This site on mouse laminin subunit gamma-3 (Lamc3) poses a mixed chemical problem. Its proline-rich loops present nonpolar rings, exposed backbone and scattered charges, so a binder must cover greasy surface without leaving polar groups unpartnered.

Target sequence: HIRSDFRHGAGGWQIRSMGVSKRPLQWSQSGLLLGLRGGEELSAPKKFLGDQRLSYGQPVILTLQVPPGGSPPPIQLRLEGAGLALSLRPSSLPSPQDTRQPRRVQLQFLLQETSEEAESPLPTFHFQRLLSNLTALSIWTSGQGPGHSGQVLLCEVQLTSAWPQRELAPPASWVET

Starting antibody Fv: VH: EVQLVESGGGLVQPGGSLRLSCAASGFTVSRYYMNWVRQAPGKGLEWVSIISSGGSTYYASWAKGRFTISRDNSKNTLYLQMNSLRAEDTAVYYCAREGRSWYEAFDIWGQGTLVTVSS VL: AYDMTQSPSTLSASVGDRVTITCQASQSIGSWLAWYQQKPGKAPKLLIHKASSLESGVPSRFKGSGSGTEFTLTISSLQPDDFATYYCQQYYSFEPVDYTFGGGTKVEIK

Predicted complex (target, then binder):
């Protein structure tokens, strides 16, 4: 699988807005500051892009750190590829936790038609076609940036692969199954 | 046509239990966040519980420990198990589908099923 | 918790009137607010999501606006079909999920 953990910087992630990404990301020792303005997205570096069909049916996992008394804003994962675009909501939500303490929250976005696709006769075909040439993977949040009662950090992004043992060659014909 | 149909309501004594069902047609329940919302006679809407597409559940604080949301994907049906019922639980119970993203709110509602809790 | 305060609770109006209903959140919810219409004996119907996005098939006389803590639903020219109860709902809270509705506004014939 492919990861960004942000311990040593922004990991190639960029803020994208109106086609020009000039505003620098703010980060701390524990992750990226989720302080997006209206119309901004966090855009993933190239390692998350290209042919990602091995991730079909697997989650994208976001790990957040939420300050005491805070709440993460709603988060959408946006995917573009092969002339298609779609947005995903989390398929799994975190278990309830004590909000009086700083806490880690994981969100999972299942890369499968059961999460966020049109009611189409061929939803699997469209999702796999999108993943065959992924050109953008981005994180969108709404509302005001963090900092009212503390800051929400993006601590990790993981794109999960169906190949748990990396020394094994994957099937060349994933789409053929 | 997309449709939700609730059933299982009725008269029950305090302390009793009921299981509500919500049969979905025209879409696959496991692809959506599904909710229960109730409305006491003459009162407003009150959110009860949610199950995410991946099976994560949350409850209103007053429902925790008494109510359980679940689904059966093979039957395309959502359930609400209600235990230790009280008079204040008397309401029409609706199931509702959240739109494809949660910021599309509840786009499809059932017609509701009446639960009456009285001695 | 995100308490939703809706006003007025009851509103009397005539066909053709401009009607405005307000909803106030106890904390910022960004644009994560929906408006529903409910007629007696019927299930609620979604009118507007994300504060201002009109649902398909909803007449253009309905307009939602606002962000943060203050939101309005405006009906530009009230029609006979619009006499109903209207509810706002926040769906911002998701860790944990704890959606809340406003108390409702009943729009009655004057």
């Amino acid at each position: 699988h492919i990861r960004s953990d942000f311990r040593h910087g922004a990991g190639g992630w960029q803020i994208r807005s109106m086609g020009v990404s000039k505003r620098p990301l703010q980060w701390s020792q524990s992750g990226l500051l989720l302080g997006l303005r209206g119309g901004e997205e966090l855009s993933a570096p190239k390692k998350f892009l290209g042919d990602q069909r091995l991730s079909y049916g697997q989650p994208v996992i976001l790990t957040l750190q939420v300050p005491p008394g805070g709440s993460p804003p709603p988060i959408q994962l946006r995917l573009e590829g092969a002339g298609l675009a779609l947005s995903l909501r989390p398929s799994s939500l975190p278990s309830p936790q004590d909000t009086r303490q700083p806490r880690r929250v994981q969100l999972q976005f299942l890369l499968q038609e059961t999460s966020e696709e049109a009611e189409s006769p061929l939803p699997t075909f469209h999702f796999q076609r999108l993943l065959s040439n992924l050109t953008a993977l981005s994180i969108w949040t709404s509302g005001q940036g963090p900092g009212h009662s503390g800051q929400v950090l993006l601590c990790e992004v993981q794109l999960t692969s169906a190949w748990p043992q990396r020394e094994l060659a994957p099937p060349a014909s994933w789409v053929e199954t | 046509e997309v449709q939700l149909v609730e059933s299982g309501g009725g008269l029950v004594q305090p302390g009793g239990s009921l299981r509500l069902s919500c049969a979905a047609s025209g879409f696959t329940v496991s692809r959506y966040y599904m909710n229960w919302v109730r409305q006491a006679p003459g009162k407003g809407l009150e959110w009860v519980s949610i199950i995410s597409s991946g099976g994560s559940t949350y409850y209103a604080s007053w429902a925790k420990g008494r109510f359980t949301i679940s689904r059966d994907n093979s039957k395309n049906t959502l359930y609400l198990q209600m235990n230790s019922l009280r008079a204040e639980d008397t309401a029409v119970y609706y199931c509702a589908r959240e739109g494809r993203s949660w910021y599309e709110a509840f786009d499809i509602w059932g017609q509701g099923t009446l639960v009456t809790v009285s001695s | 918790a995100y308490d939703m305060t809706q006003s007025p609770s009851t509103l009397s109006a005539s066909v053709g009137d401009r009607v405005t209903i307000t909803c106030q959140a106890s904390q910022s919810i960004g644009s994560w607010l929906a408006w529903y219409q409910q007629k007696p004996g019927k299930a609620p119907k979604l009118l507007i999501h994300k504060a201002s996005s009109l649902e398909s098939g909803v007449p253009s006389r309905f307009k939602g606006s606002g962000s943060g803590t203050e939101f309005t639903l405006t009906i530009s020219s009230l029609q006979p079909d619009d006499f109903a109860t209207y509810y706002c709902q926040q769906y911002y809270s998701f860790e944990p999920v704890d959606y809340t509705f406003g108390g409702g506004t009943k729009v009655e014939i004057k």

All structures and binding outcomes here come from computation, not experiment. Numbering runs sequentially along each chain. Binder residues are marked heavy or light, and the template is the best design so far.

At the outset, heavy E98 forms a salt bridge with target R89, and light E95 forms another with target R103. Aromatic side chains from both chains cover target L93 and several prolines.

## Variant 1: heavy 104, light 97 and 98

After E to D at heavy position 104, V to E at light 97 and D to T at light 98, the binder is predicted to bind tighter. None of the new side chains holds a target contact. Light Y92 gains packing against target H148 while heavy S52 and light E95 lose some, so the contacts leave the gain unexplained. This becomes the template.

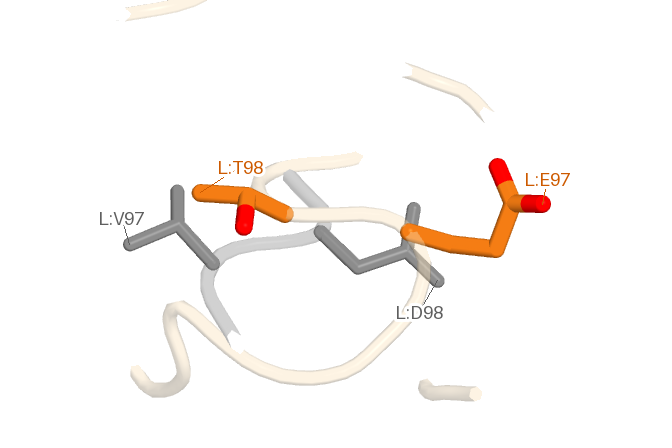
V to E at light 97 and D to T at light 98, old side chains gray and new orange, with no target residue (otherwise blue) near enough to draw. Only one of the repeated predictions is pictured each time, with dashes for its possible hydrogen bonds; the discussion ignores those that don't recur across predictions.

## Variant 2: heavy 103 and 104, light 98

Consider Y to F at heavy position 103, D to E at heavy 104 and T to D at light 98. Together they are predicted to hurt binding badly. None of these positions steadily touches the target in the template, and the variant yields no reliable pose to interpret. The template stays.

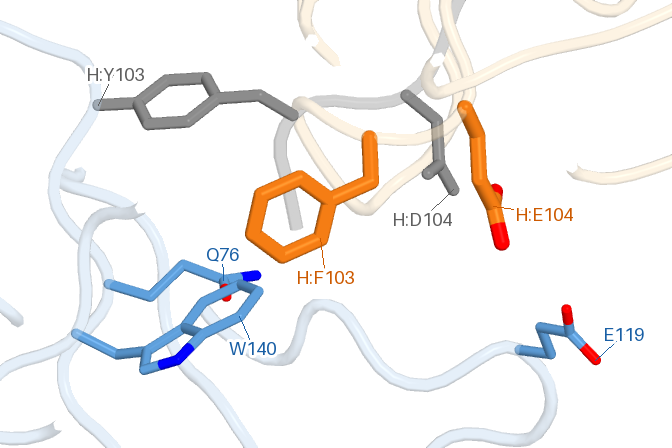
Y to F at heavy 103 and D to E at heavy 104, with target Q76, E119 and W140.

## Variant 3: heavy 103 and 104, light 100

With Y to F at heavy position 103, D to E at heavy 104 and T to A at light 100, predicted binding holds steady. The pose shifts, heavy F103 settles against target Q76 and W140, and light Y92 leaves target H148. The template stays. Variant 2 shares both heavy mutations, which suggests light D98 contributes to the trouble there.

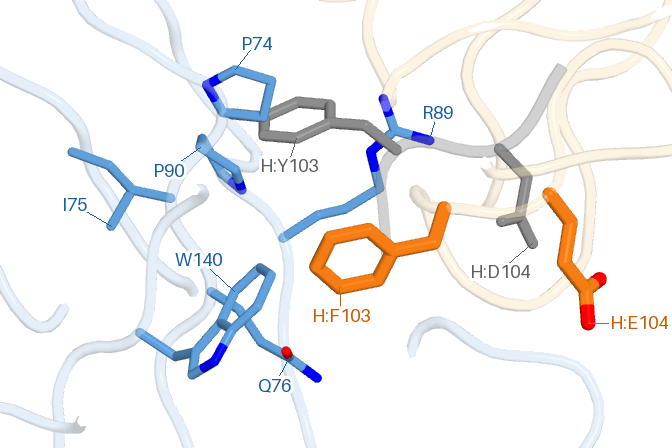
Y to F at heavy 103 and D to E at heavy 104, with target P74, Q76, R89 and W140.

## Variant 4: heavy 50, light 96

With I to F at heavy position 50 and P to N at light 96, modelled affinity comes out ahead of the template. Heavy F50 reaches target L93, which isoleucine does not steadily touch. Light N96 hydrogen-bonds to target T99, which proline only grazes. A ring suits leucine and an amide suits threonine, so either could be responsible. Both carry forward.

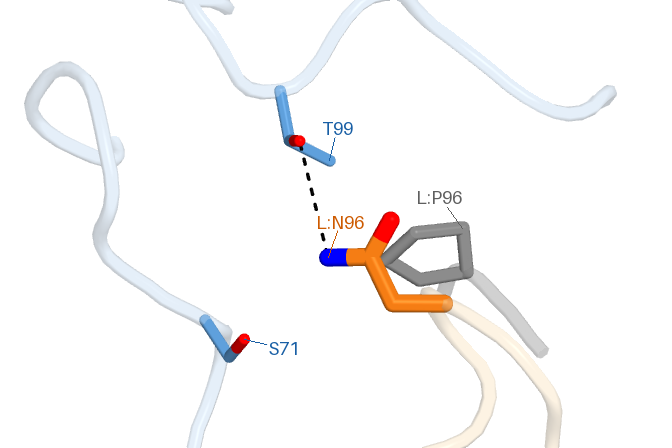
P to N at light 96, with target S71 and T99.

## Variant 5: light 97

E to V at light position 97 has a neutral influence on computed binding. Neither side chain engages the target, so the charge appears dispensable. The template keeps glutamate.

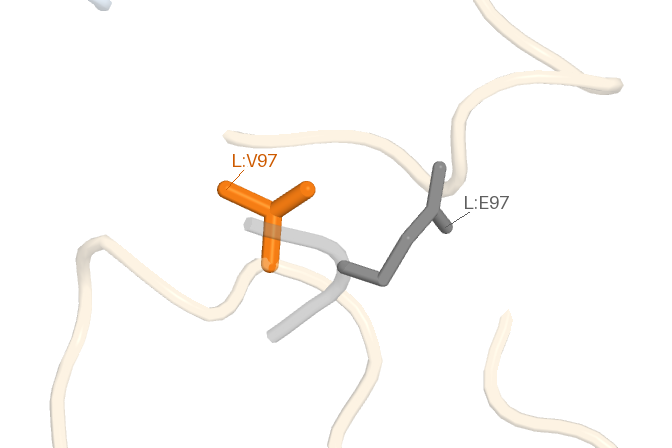
E to V at light 97, with no target residue close enough to show.

## Variant 6: heavy 101 and 103, light 97 and 99

After S to T at heavy position 101, Y to F at heavy 103, E to V at light 97 and Y to N at light 99, the binder is expected to bind as before. In a shifted pose, heavy T101 meets target A118, and heavy F103 spreads onto target I75, Q76 and P90. Light F94 lets go of target P72, L93 and P94, perhaps cancelling those gains. Nothing is kept.

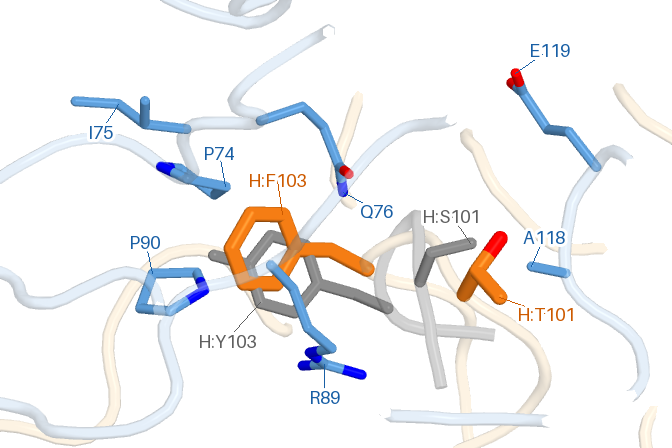
Y to F at heavy 103 and S to T at heavy 101, with target P74, Q76, R89 and A118.

## Variant 7: heavy 104, light 98

Take D to E at heavy position 104 with T to D at light 98. The pair is predicted to hurt binding severely, leaving no dependable pose, although neither template residue holds a target contact. As in variant 2, heavy E104, light E97 and light D98 occur together, and this acidic combination may unsettle the loops. The template stays.

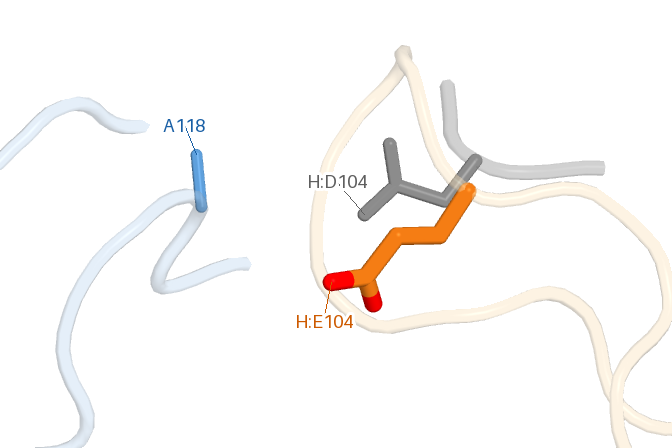
D to E at heavy 104, with target A118.

## Variant 8: heavy 53

With S to Q at heavy position 53, predicted binding weakens sharply and the pose becomes uncertain. The serine just brushes target P90 and S91, while its neighbors heavy S52 and G54 hydrogen-bond to the target backbone. Glutamine may be too long for this close approach, and serine stays.

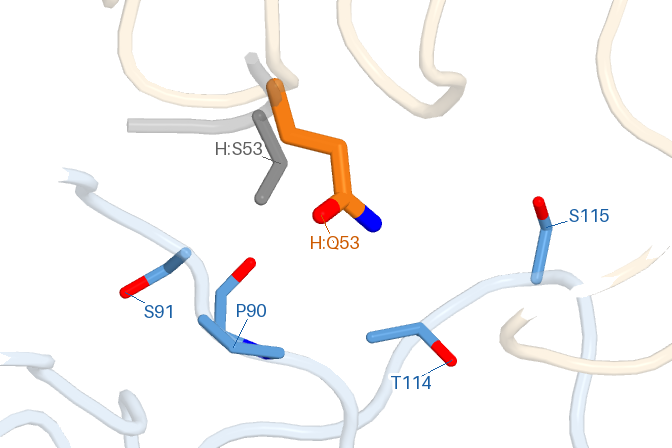
S to Q at heavy 53, with target P90, S91, T114 and S115.

## Variant 9: heavy 104, light 97, 99 and 100

For D to E at heavy position 104, E to V at light 97, Y to W at light 99 and T to A at light 100, computed affinity comes out ahead of the template. No new side chain steadily contacts the target. Elsewhere, light Q27 gains a hydrogen bond to the backbone of target G69, and light S93 gains one to target S71, suggesting an indirect effect on how the light chain sits. All four mutations carry forward.

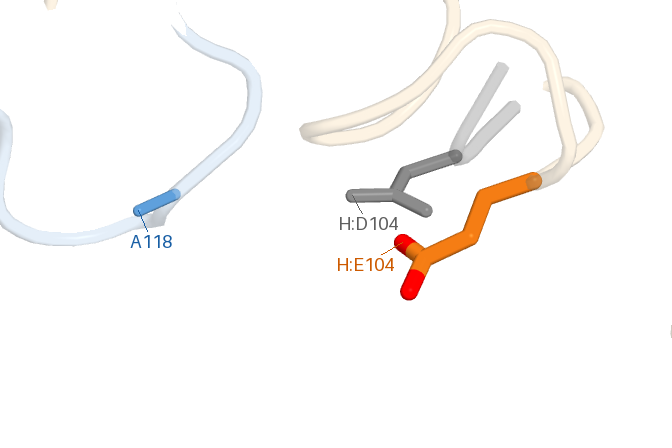
D to E at heavy 104, beside target A118.

## Variant 10: heavy 100 and 101, light 27

R to K at heavy position 100, S to E at heavy 101 and Q to H at light 27 strongly disfavor predicted binding, and no trustworthy pose emerges. Heavy S101 rests against target E117, so a glutamate there could be repelled. Histidine could also lose the bond from light Q27 to target G69. Neither cause is isolated, and the template stays.

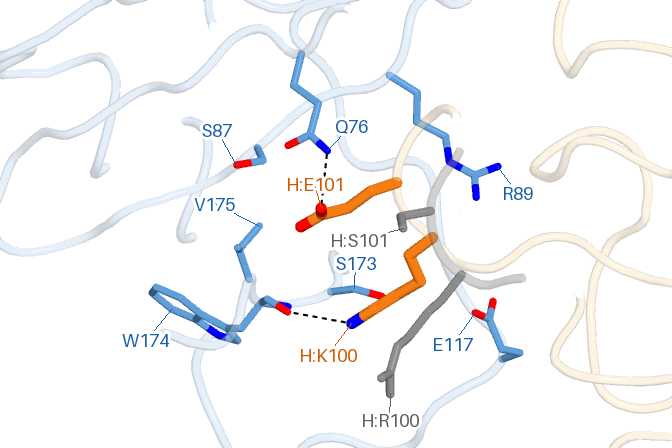
R to K at heavy 100 and S to E at heavy 101, with target Q76, R89 and E117.

## Variant 11: heavy 103, light 98 and 99

After Y to F at heavy position 103, T to D at light 98 and W to Y at light 99, the binder is predicted to bind more loosely. Heavy F103, lacking a hydroxyl, loses the hydrogen bond to the backbone of target I75 and trades target P74 for W140. Heavy Y58 also slips off target L93. Neither light position contacts the target, though either may act indirectly. The template stays.

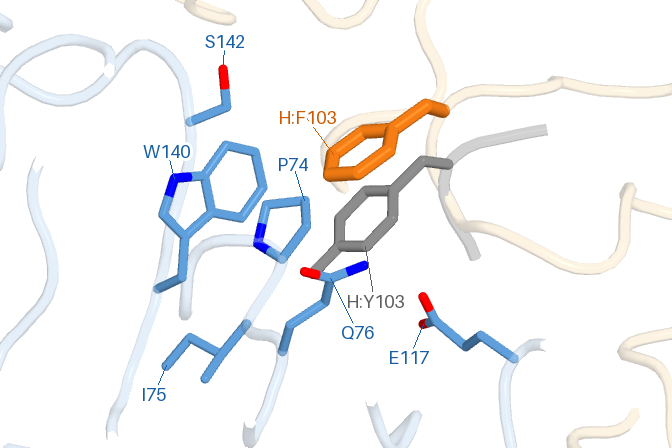
Y to F at heavy 103, with target P74, I75, Q76 and W140.

## Variant 12: heavy 103, light 99

Now take Y to F at heavy position 103 with W to H at light 99. Predicted binding does not appreciably change. Heavy F103 makes the same trade as in variant 11, and light H99 stays off the target, so the lost hydrogen bond alone probably does not explain that earlier decline. Neither mutation is kept.

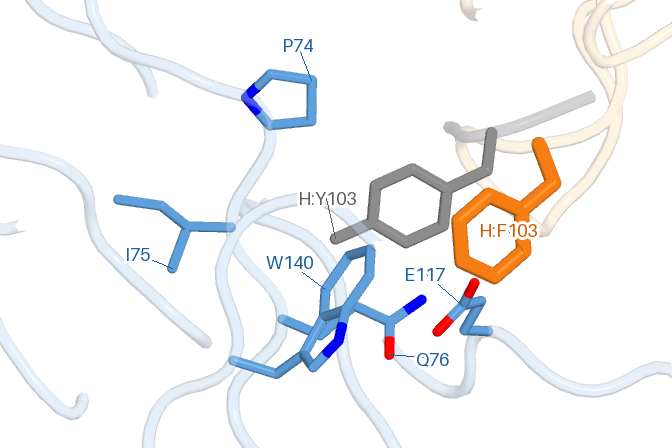
Y to F at heavy 103, among target I75, Q76, E117 and W140.

## Variant 13: light 50

With K to R at light position 50, modelled binding holds steady. Unlike lysine, arginine lies against target W140, a natural partner for its flat cationic group. Light W32 loses its packing with target S142, however, which may offset the gain. The template keeps lysine.

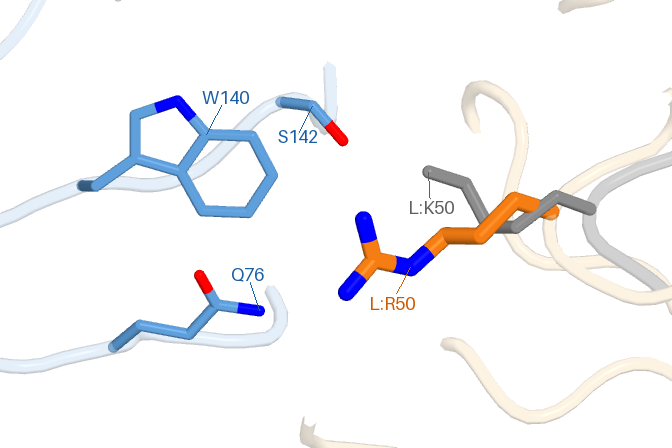
K to R at light 50, with target Q76, W140 and S142.

## Variant 14: heavy 101, light 98 and 99

For S to K at heavy position 101, T to D at light 98 and W to N at light 99, expected affinity comes out even with the template. Heavy K101 replaces serine's packing against target E117 with a backbone-to-backbone hydrogen bond, which makes no use of its charge. The light positions remain out of steady contact, and the template stays.

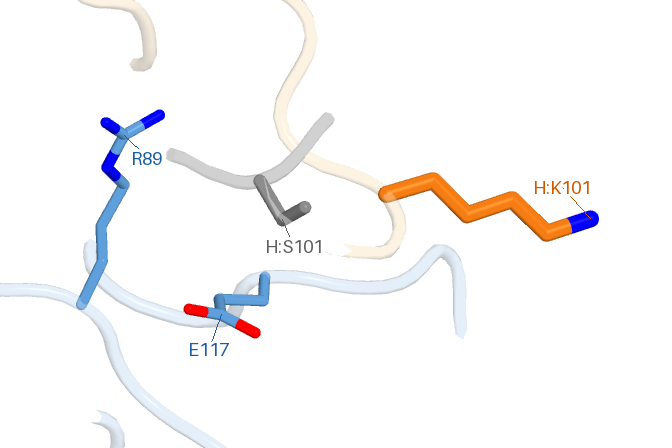
S to K at heavy 101, with target R89 and E117.

## The resulting design

Variant 9 is the best overall and is predicted to bind far better than the start, with a confidently modelled interface. Its net mutations are I to F at heavy 50, P to N at light 96, D to T at light 98, Y to W at light 99 and T to A at light 100.

Final sequence: VH: EVQLVESGGGLVQPGGSLRLSCAASGFTVSRYYMNWVRQAPGKGLEWVSFISSGGSTYYASWAKGRFTISRDNSKNTLYLQMNSLRAEDTAVYYCAREGRSWYEAFDIWGQGTLVTVSS VL: AYDMTQSPSTLSASVGDRVTITCQASQSIGSWLAWYQQKPGKAPKLLIHKASSLESGVPSRFKGSGSGTEFTLTISSLQPDDFATYYCQQYYSFENVTWAFGGGTKVEIK

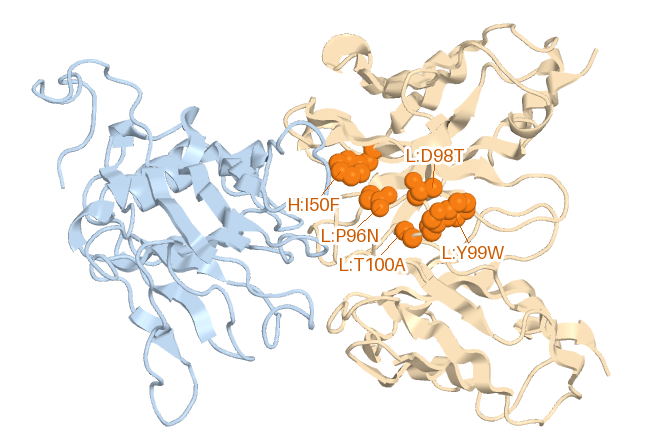
The final complex, target pale blue and binder pale orange, with side chains that differ from the start as orange spheres.

The predictions favor aromatic cover for the target's nonpolar loops: heavy Y33, F50 and Y58 and light F94 around target L93, and heavy W102 and Y103 and light W32 and Y92 around target P74. Phenylalanine can also serve at heavy 103. Heavy S52, G54 and S56 and light Q27 bond to exposed backbone, while the acids heavy E98 and light E95 pair with target R89 and R103. Most of these positions are never varied, so their roles rest on modelled contacts.

The predictions also favor keeping heavy 53 small and avoiding the combination of heavy E104, light E97 and light D98. Less certainly, they argue against an acid at heavy 101, facing target E117.